Biochemist: The target is the ribonuclease P protein component from Cytophagales: MKQTFTKSERLCSKKTIGQLFQKGSATTRTFYLFPFRLLYRTDADRTDPLPAILITVSSRNFKKAVDRNLIRRRVREAYRLNKSLLFGTPEKPKQPPSYIVFLYTAREKISFEEIEKSMKLALGRV

The starting nanobody, numbered sequentially, is: QVQLVESGGGLVQVGGSLRLSCVVSGSVTDDYPIGWYRQAPGKRREMVADIISDDLIVYAGSVKGRFTISRDNAKKTSYLQMNNVKPEDTGVYYCRLLDEEEYWGQGTQVTVSS

Modelled complex:
Amino acid sequence: MKQTFTKSERLCSKKTIGQLFQKGSATTRTFYLFPFRLLYRTDADRTDPLPAILITVSSRNFKKAVDRNLIRRRVREAYRLNKSLLFGTPEKPKQPPSYIVFLYTAREKISFEEIEKSMKLALGRV
Amino acid sequence: QVQLVESGGGLVQVGGSLRLSCVVSGSVTDDYPIGWYRQAPGKRREMVADIISDDLIVYAGSVKGRFTISRDNAKKTSYLQMNNVKPEDTGVYYCRLLDEEEYWGQGTQVTVSS
Repeated sequence: MKQTFTKSERLCSKKTIGQLFQKGSATTRTFYLFPFRLLYRTDADRTDPLPAILITVSSRNFKKAVDRNLIRRRVREAYRLNKSLLFGTPEKPKQPPSYIVFLYTAREKISFEEIEKSMKLALGRV
Repeated sequence: QVQLVESGGGLVQVGGSLRLSCVVSGSVTDDYPIGWYRQAPGKRREMVADIISDDLIVYAGSVKGRFTISRDNAKKTSYLQMNNVKPEDTGVYYCRLLDEEEYWGQGTQVTVSS
């Protein structure tokens, strides 16, 4: 699987984000796995094989834009390198969700290694 | 466990303003999404506004520019400021909190009179 990150993998439409929470559609699921809170769901109308994702970092927790951008870059890198886990393993194949939101909840900049460890677990669980 | 109590509903004239409050009690994790949903008679419950994170707030198209959602973390309270209300805004307004599970309040009635 390519380890690139294309435009279709970006969740940037406010309409689509609003639909994640609209009653009467597929249920949005959530769990907490440090440093993330994840929100995800599947939409039968989405045909792209990979999810559209959004990575958010709280401006309340990190006042400097340079720090927020560093965290976003680390999370995106961890996702890019490991997104094949969305399809499971040959022994336990699975379908990825249509949309994933990664809320970075830690109050400190944690290492790429810690982010990647949690990313692998999160991608296996969604 | 987690309880949500809405207040501030009532009768409001077309073009008027109303402010709803949702008080959260119980043990919740930090940075939970919290928002407002409404249900008109005979209709499905729909999203009105939602705080997904401090930097990601979404609104239904029908209320954008007229309604504002906010939160006060010290008071564990979310607010929905409703301005320039329309008859279509009539319904029961529910607070929803999304933590490990989904939590709903019991709702508060808003009635817009012409």

Structural biologist: All structures and binding outcomes here are computed by a model, not measured.

Biochemist: What does L98S do? The binder's L98, in CDR3, packs against target T30.

Structural biologist: This design is predicted to bind more weakly than the start, and has no reliable pose. Serine is probably too small and polar to cover the threonine as leucine does.

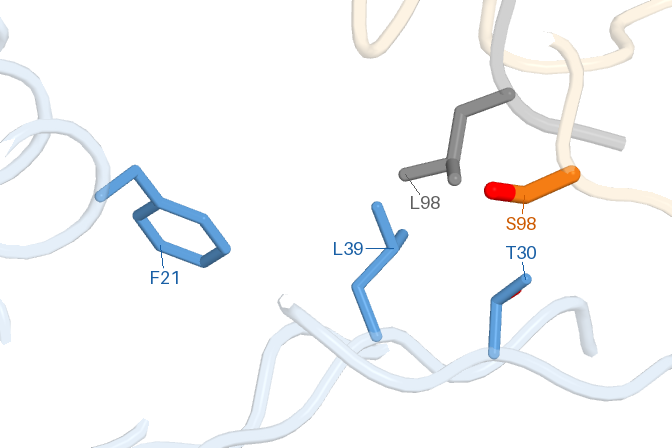
L98S near target F21, T30 and L39, with the old side chain gray, the new one orange and target residues blue. These views use one predicted model apiece and draw its polar contacts as dashes; a bond that most other predictions lack is treated as absent in the text.

Biochemist: And P33F? That CDR1 proline rests against target R37.

Structural biologist: Predicted binding is essentially unchanged, so the start stays. The ring touches target T30, R37, L39 and L103, but binder E100 loses its hydrogen bond to the target's Y32 backbone. Gain and loss may cancel.

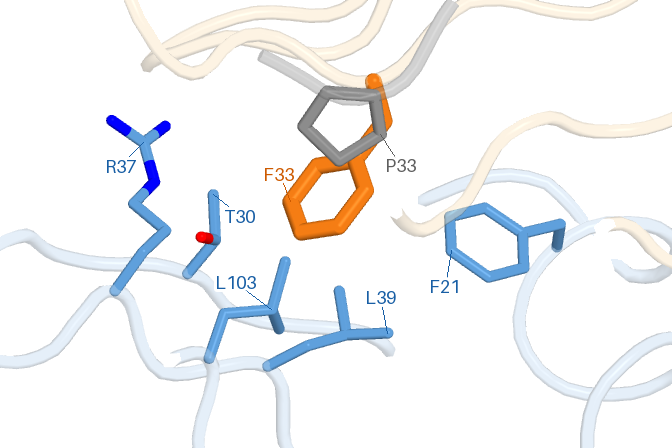
P33F with target F21, T30, R37, L39 and L103.

Biochemist: D54N alters a CDR2 aspartate that hydrogen-bonds to target S58 and forms a salt bridge with R60.

Structural biologist: Weaker binding is predicted, with no dependable pose. Asparagine has a similar shape but no charge, suggesting that the pairing with arginine matters.

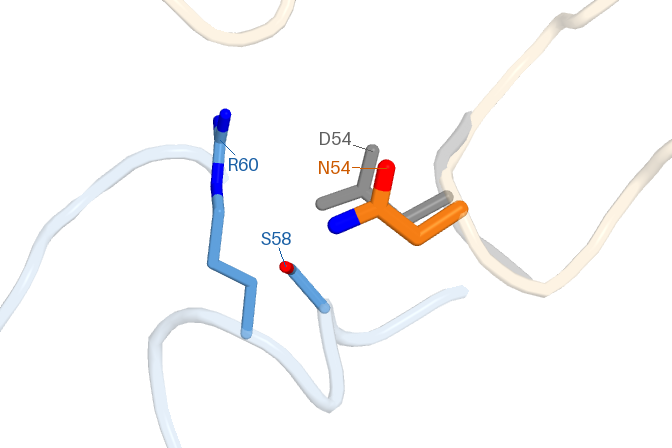
D54N, laid onto the earlier pose, with target S58 and R60.

Biochemist: What about I52V/E100Q? I52 in CDR2 packs against target F21, while E100 in CDR3 touches target F31 and bonds to the Y32 backbone.

Structural biologist: The pair is predicted to bind much more weakly. One edit removes a methyl group and the other a charge, but this design, lacking a trustworthy pose, cannot separate their effects.

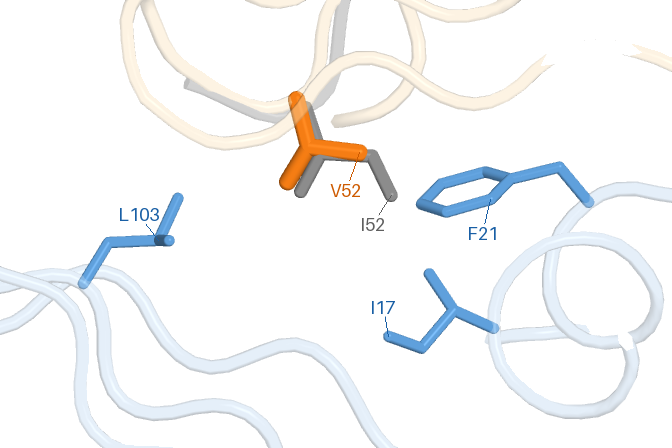
I52V, laid onto the earlier pose, with target I17, F21 and L103.

Biochemist: And I52V/L98R, changing the residues against target F21 and T30?

Structural biologist: It is predicted to bind more weakly, and its placement is uncertain. Arginine brings positive charge to an already basic target, which may be unfavorable, though neither edit is isolated here.

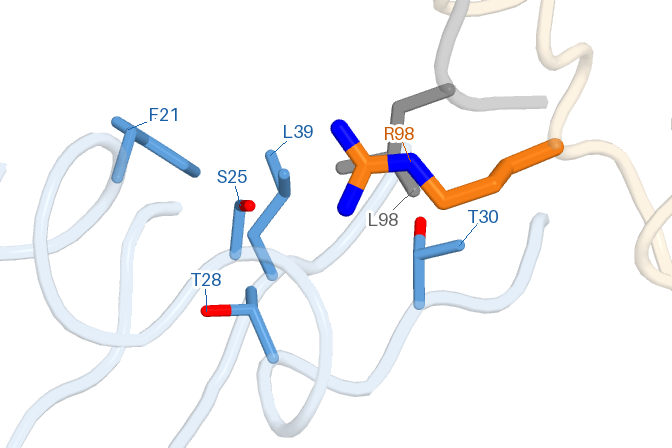
L98R with target F21, S25, T28, T30 and L39.

Biochemist: P33L returns to the proline beside target R37.

Structural biologist: The prediction is weaker binding, without a convincing pose. Losing proline's rigidity may carry a cost that phenylalanine's broad contacts repay and leucine cannot.

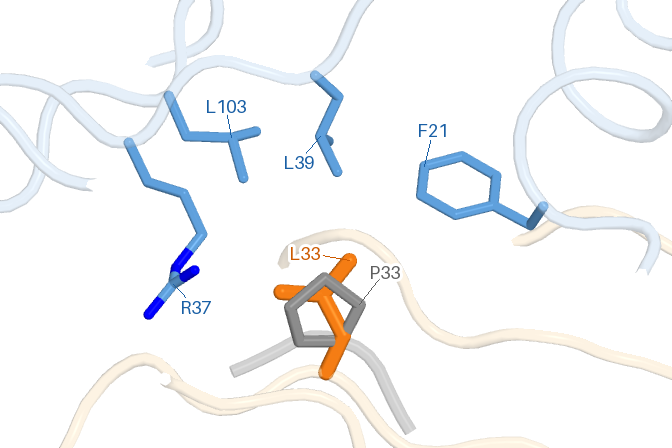
P33L with target F21, R37, L39 and L103.

Biochemist: How does D99M/E100G fare? In CDR3, D99 forms a salt bridge with target R37, and E100 meets target F31 and Y32.

Structural biologist: It is expected to bind more weakly, and no clear pose emerges. Removing two acids plausibly reduces attraction to this basic surface, and glycine may loosen the loop.

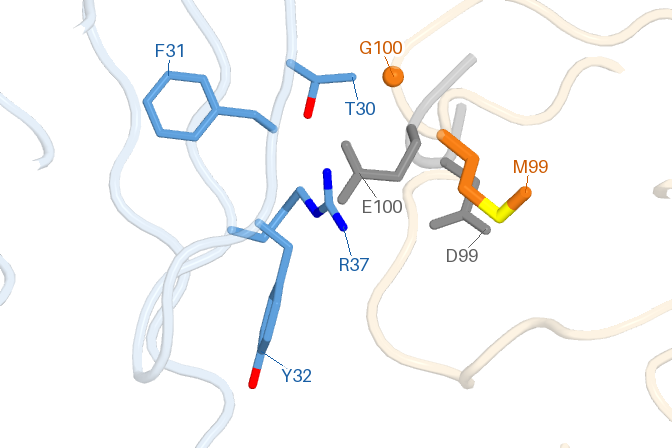
D99M/E100G with target T30, F31, Y32 and R37.

Biochemist: Take D54T/L56Y, in CDR2. D54 engages target S58 and R60, and L56 lies against I17 on a target helix.

Structural biologist: Predicted binding is far weaker, and the model cannot place the nanobody reliably. As with asparagine, the charge facing R60 is gone; the bulky tyrosine may add a penalty.

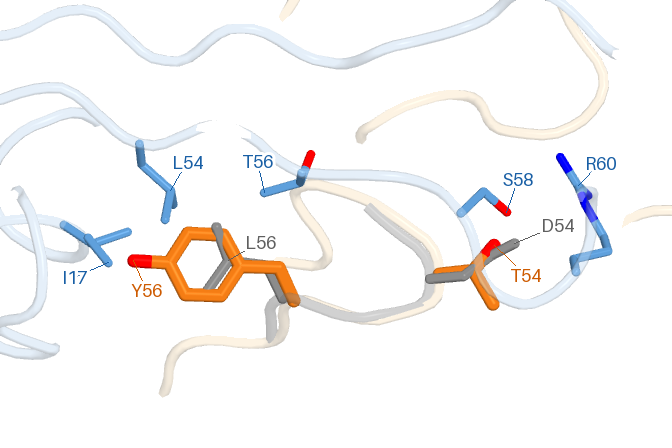
D54T/L56Y, laid onto the earlier pose, with target I17, T56, S58 and R60.

Biochemist: And S53L/E102L? S53 in CDR2 touches target L103, while E102 in CDR3 has no lasting target contact.

Structural biologist: This design is predicted to bind much more weakly, with its pose unresolved. Leucine's shape might fit poorly at 53, or losing the acid might matter. Contacts cannot tell us which.

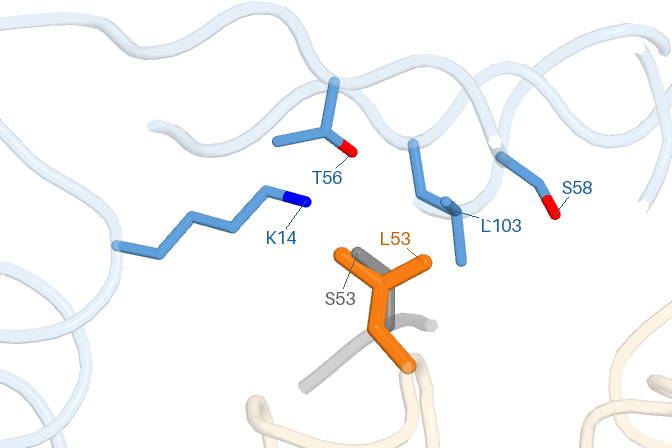
S53L with target K14, T56, S58 and L103.

Biochemist: What of D31S/I52Y? D31 in CDR1 pairs with target R60 and touches T105; I52 sits against target F21.

Structural biologist: Much weaker binding is predicted, again without a credible pose. Serine cannot make the salt bridge, and tyrosine may crowd F21. Either could be responsible.

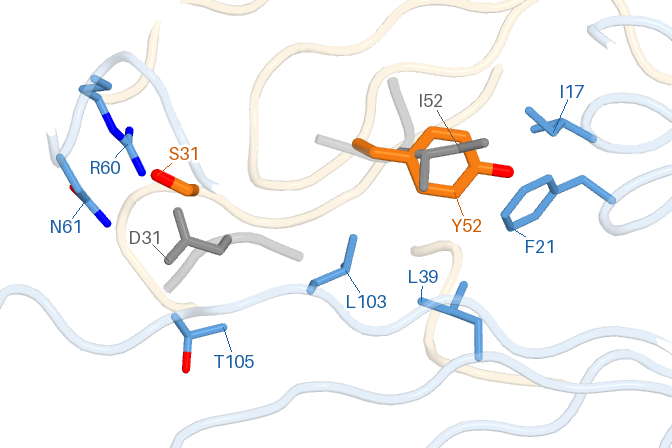
D31S/I52Y, laid onto the earlier pose, with target F21, R60 and T105.

Biochemist: D55L/L56F changes CDR2, where D55 hydrogen-bonds to target S59 and L56 contacts target I17.

Structural biologist: The model predicts weaker binding and settles on no pose. Leucine cannot make those side-chain hydrogen bonds, and an aromatic ring may sit awkwardly against the helix.

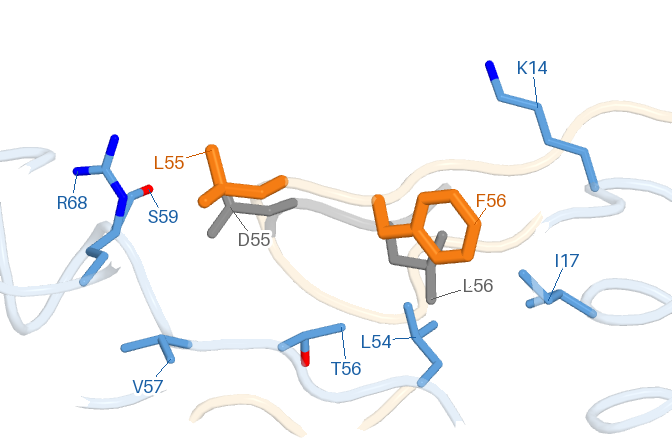
D55L/L56F with target K14, I17, T56 and S59.

Biochemist: And D30T/S53I? The binder's D30, in CDR1, forms a salt bridge with target R107, and S53 touches target L103.

Structural biologist: It is predicted to bind much more tightly and becomes the best design so far. The pose shifts. Binder I53 packs against L39, V101 and L103, a hydrophobic patch on the target's strands, while binder T30 touches target Y32 and makes a backbone hydrogen bond to R37.

Binder T29, D31 and D54 gain packing against target Y32, L103 and S58, respectively, though D55 lets go of target S59. Covering the patch is a plausible reason, but neither edit can be credited alone. The S53L result cautions against assuming that any hydrophobic residue will do.

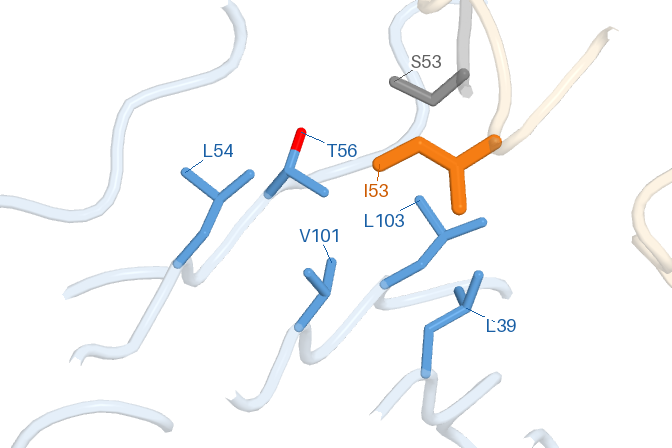
S53I with target L39, T56, V101 and L103.

Biochemist: With D30T/S53I carried forward, what does D31F/Y32V do? Binder D31 now contacts target R37, R60, L103 and T105, while binder Y32 only grazes R37.

Structural biologist: It is predicted to bind more weakly than the best design so far. Binder F31 packs against R37, L103 and T105, but the R60 salt bridge and the backbone bond to R37 disappear. V32 still only brushes R37. Binder T29 and T30 lose target Y32, and I53 loses L39. Added bulk seems a poor exchange for the charge, although the valine may contribute.

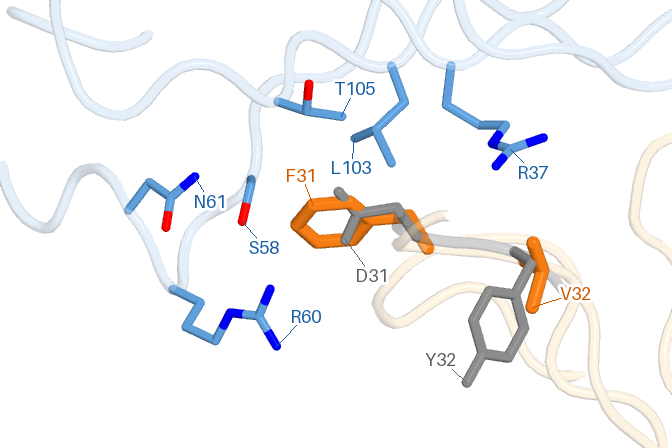
D31F/Y32V with target R37, R60, L103 and T105.

Biochemist: What about I52V alone, at the contact with target F21?

Structural biologist: Tighter binding is predicted, making D30T/I52V/S53I the best design so far. Valine still packs against F21, so the contacts don't explain the gain. A smaller side chain may fit better beside I53. The earlier I52V pairs may have suffered from their other edits or from the different background.

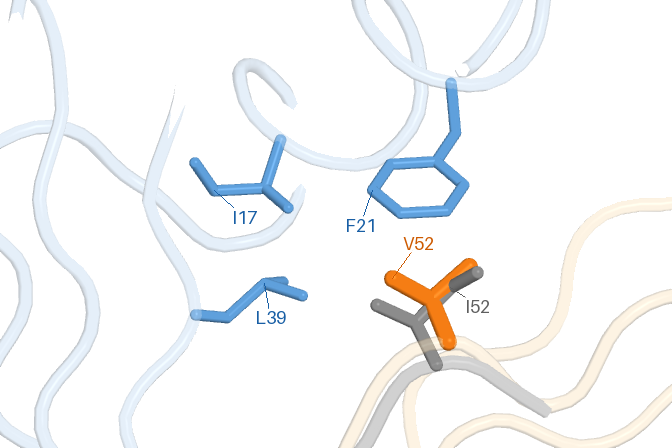
I52V with target I17, F21 and L39.

Biochemist: And E100Q on that design? E100 now packs against target F31 and forms a salt bridge with R125.

Structural biologist: It is predicted to bind far more weakly, and the pose becomes uncertain. Glutamine keeps the length but not the charge, which points to the salt bridge.

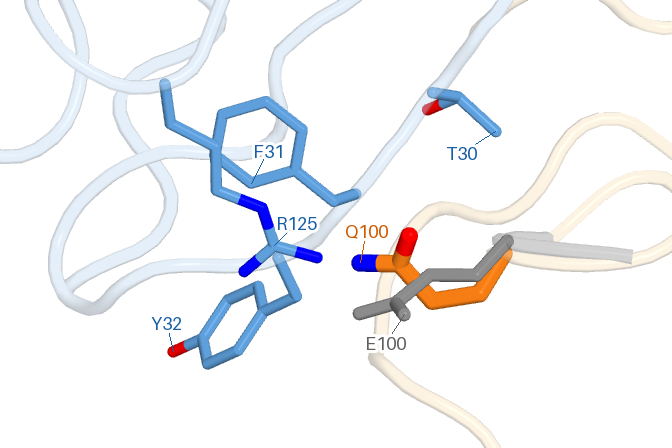
E100Q, laid onto the earlier pose, with target T30, F31, Y32 and R125.

Biochemist: How about E100L, replacing the same glutamate between target F31 and R125?

Structural biologist: Predicted binding is weaker than for the best design so far. Leucine only skims target T30, F31 and R125, though framework Y37 gains a hydrogen bond to target S25. The missing charge again seems the likely cost; why glutamine suffers more is unclear.

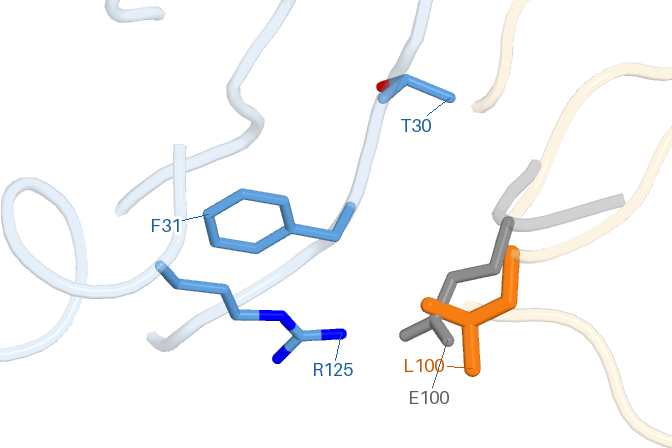
E100L with target T30, F31 and R125.

Biochemist: And L98I, where the leucine lies against target T30?

Structural biologist: That design is predicted to bind much more weakly. Isoleucine still touches T30, but binder D31 loses packing against target R37 and T105, and E100 against target F31. Branching nearer the backbone may shift CDR3. Together with serine and arginine, it suggests a preference for leucine's particular shape.

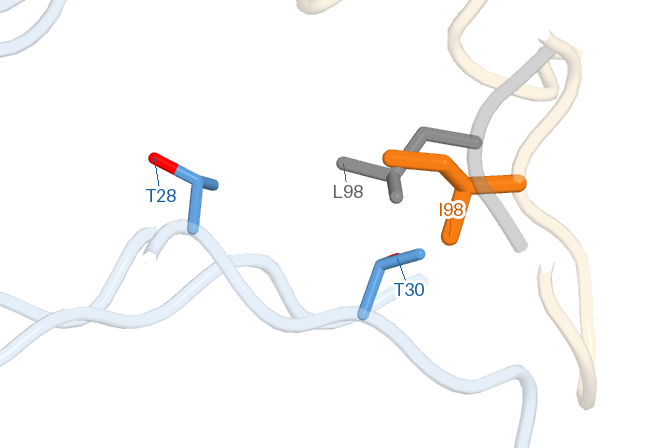
L98I with target T28 and T30.

Biochemist: Which design is best overall?

Structural biologist: D30T/I52V/S53I is predicted to bind much more tightly than the start, with a moderately confident interface. Its sequence is: QVQLVESGGGLVQVGGSLRLSCVVSGSVTTDYPIGWYRQAPGKRREMVADIVIDDLIVYAGSVKGRFTISRDNAKKTSYLQMNNVKPEDTGVYYCRLLDEEEYWGQGTQVTVSS

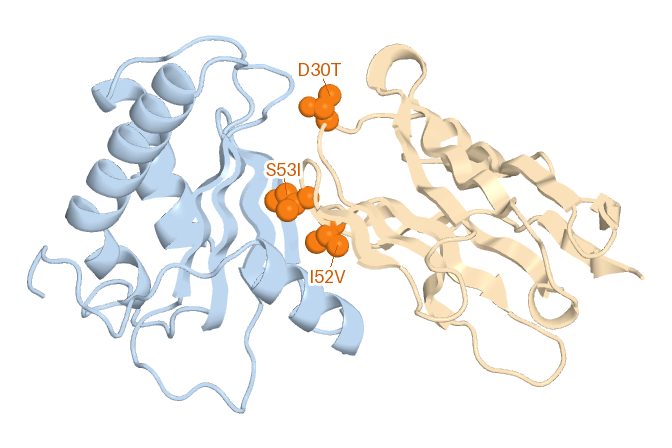
The final complex, with the target pale blue, the binder pale orange and side chains that differ from the start as orange spheres.

Biochemist: So what does this target want from a binder?

Structural biologist: The predictions favor a closely fitted hydrophobic center: binder I53 on target L39, V101 and L103, the compact V52 on F21, L56 on I17, and L98 on target T30. Binder T30, introduced together with I53, adds a backbone bond to target R37.

Around that center they favor acids facing basic target residues: D31 with R60, D55 with K14, D99 with R37 and E100 with R125, plus D54 beside the loop carrying S58 and R60. The evidence is clearest for D54 and E100, each edited alone.

They disfavor neutralizing those acids or reshaping L98. Aromatics at binder positions 31, 52 and 56 also fare poorly, though only in paired edits, and the extra contacts of phenylalanine at 33 bring no predicted gain.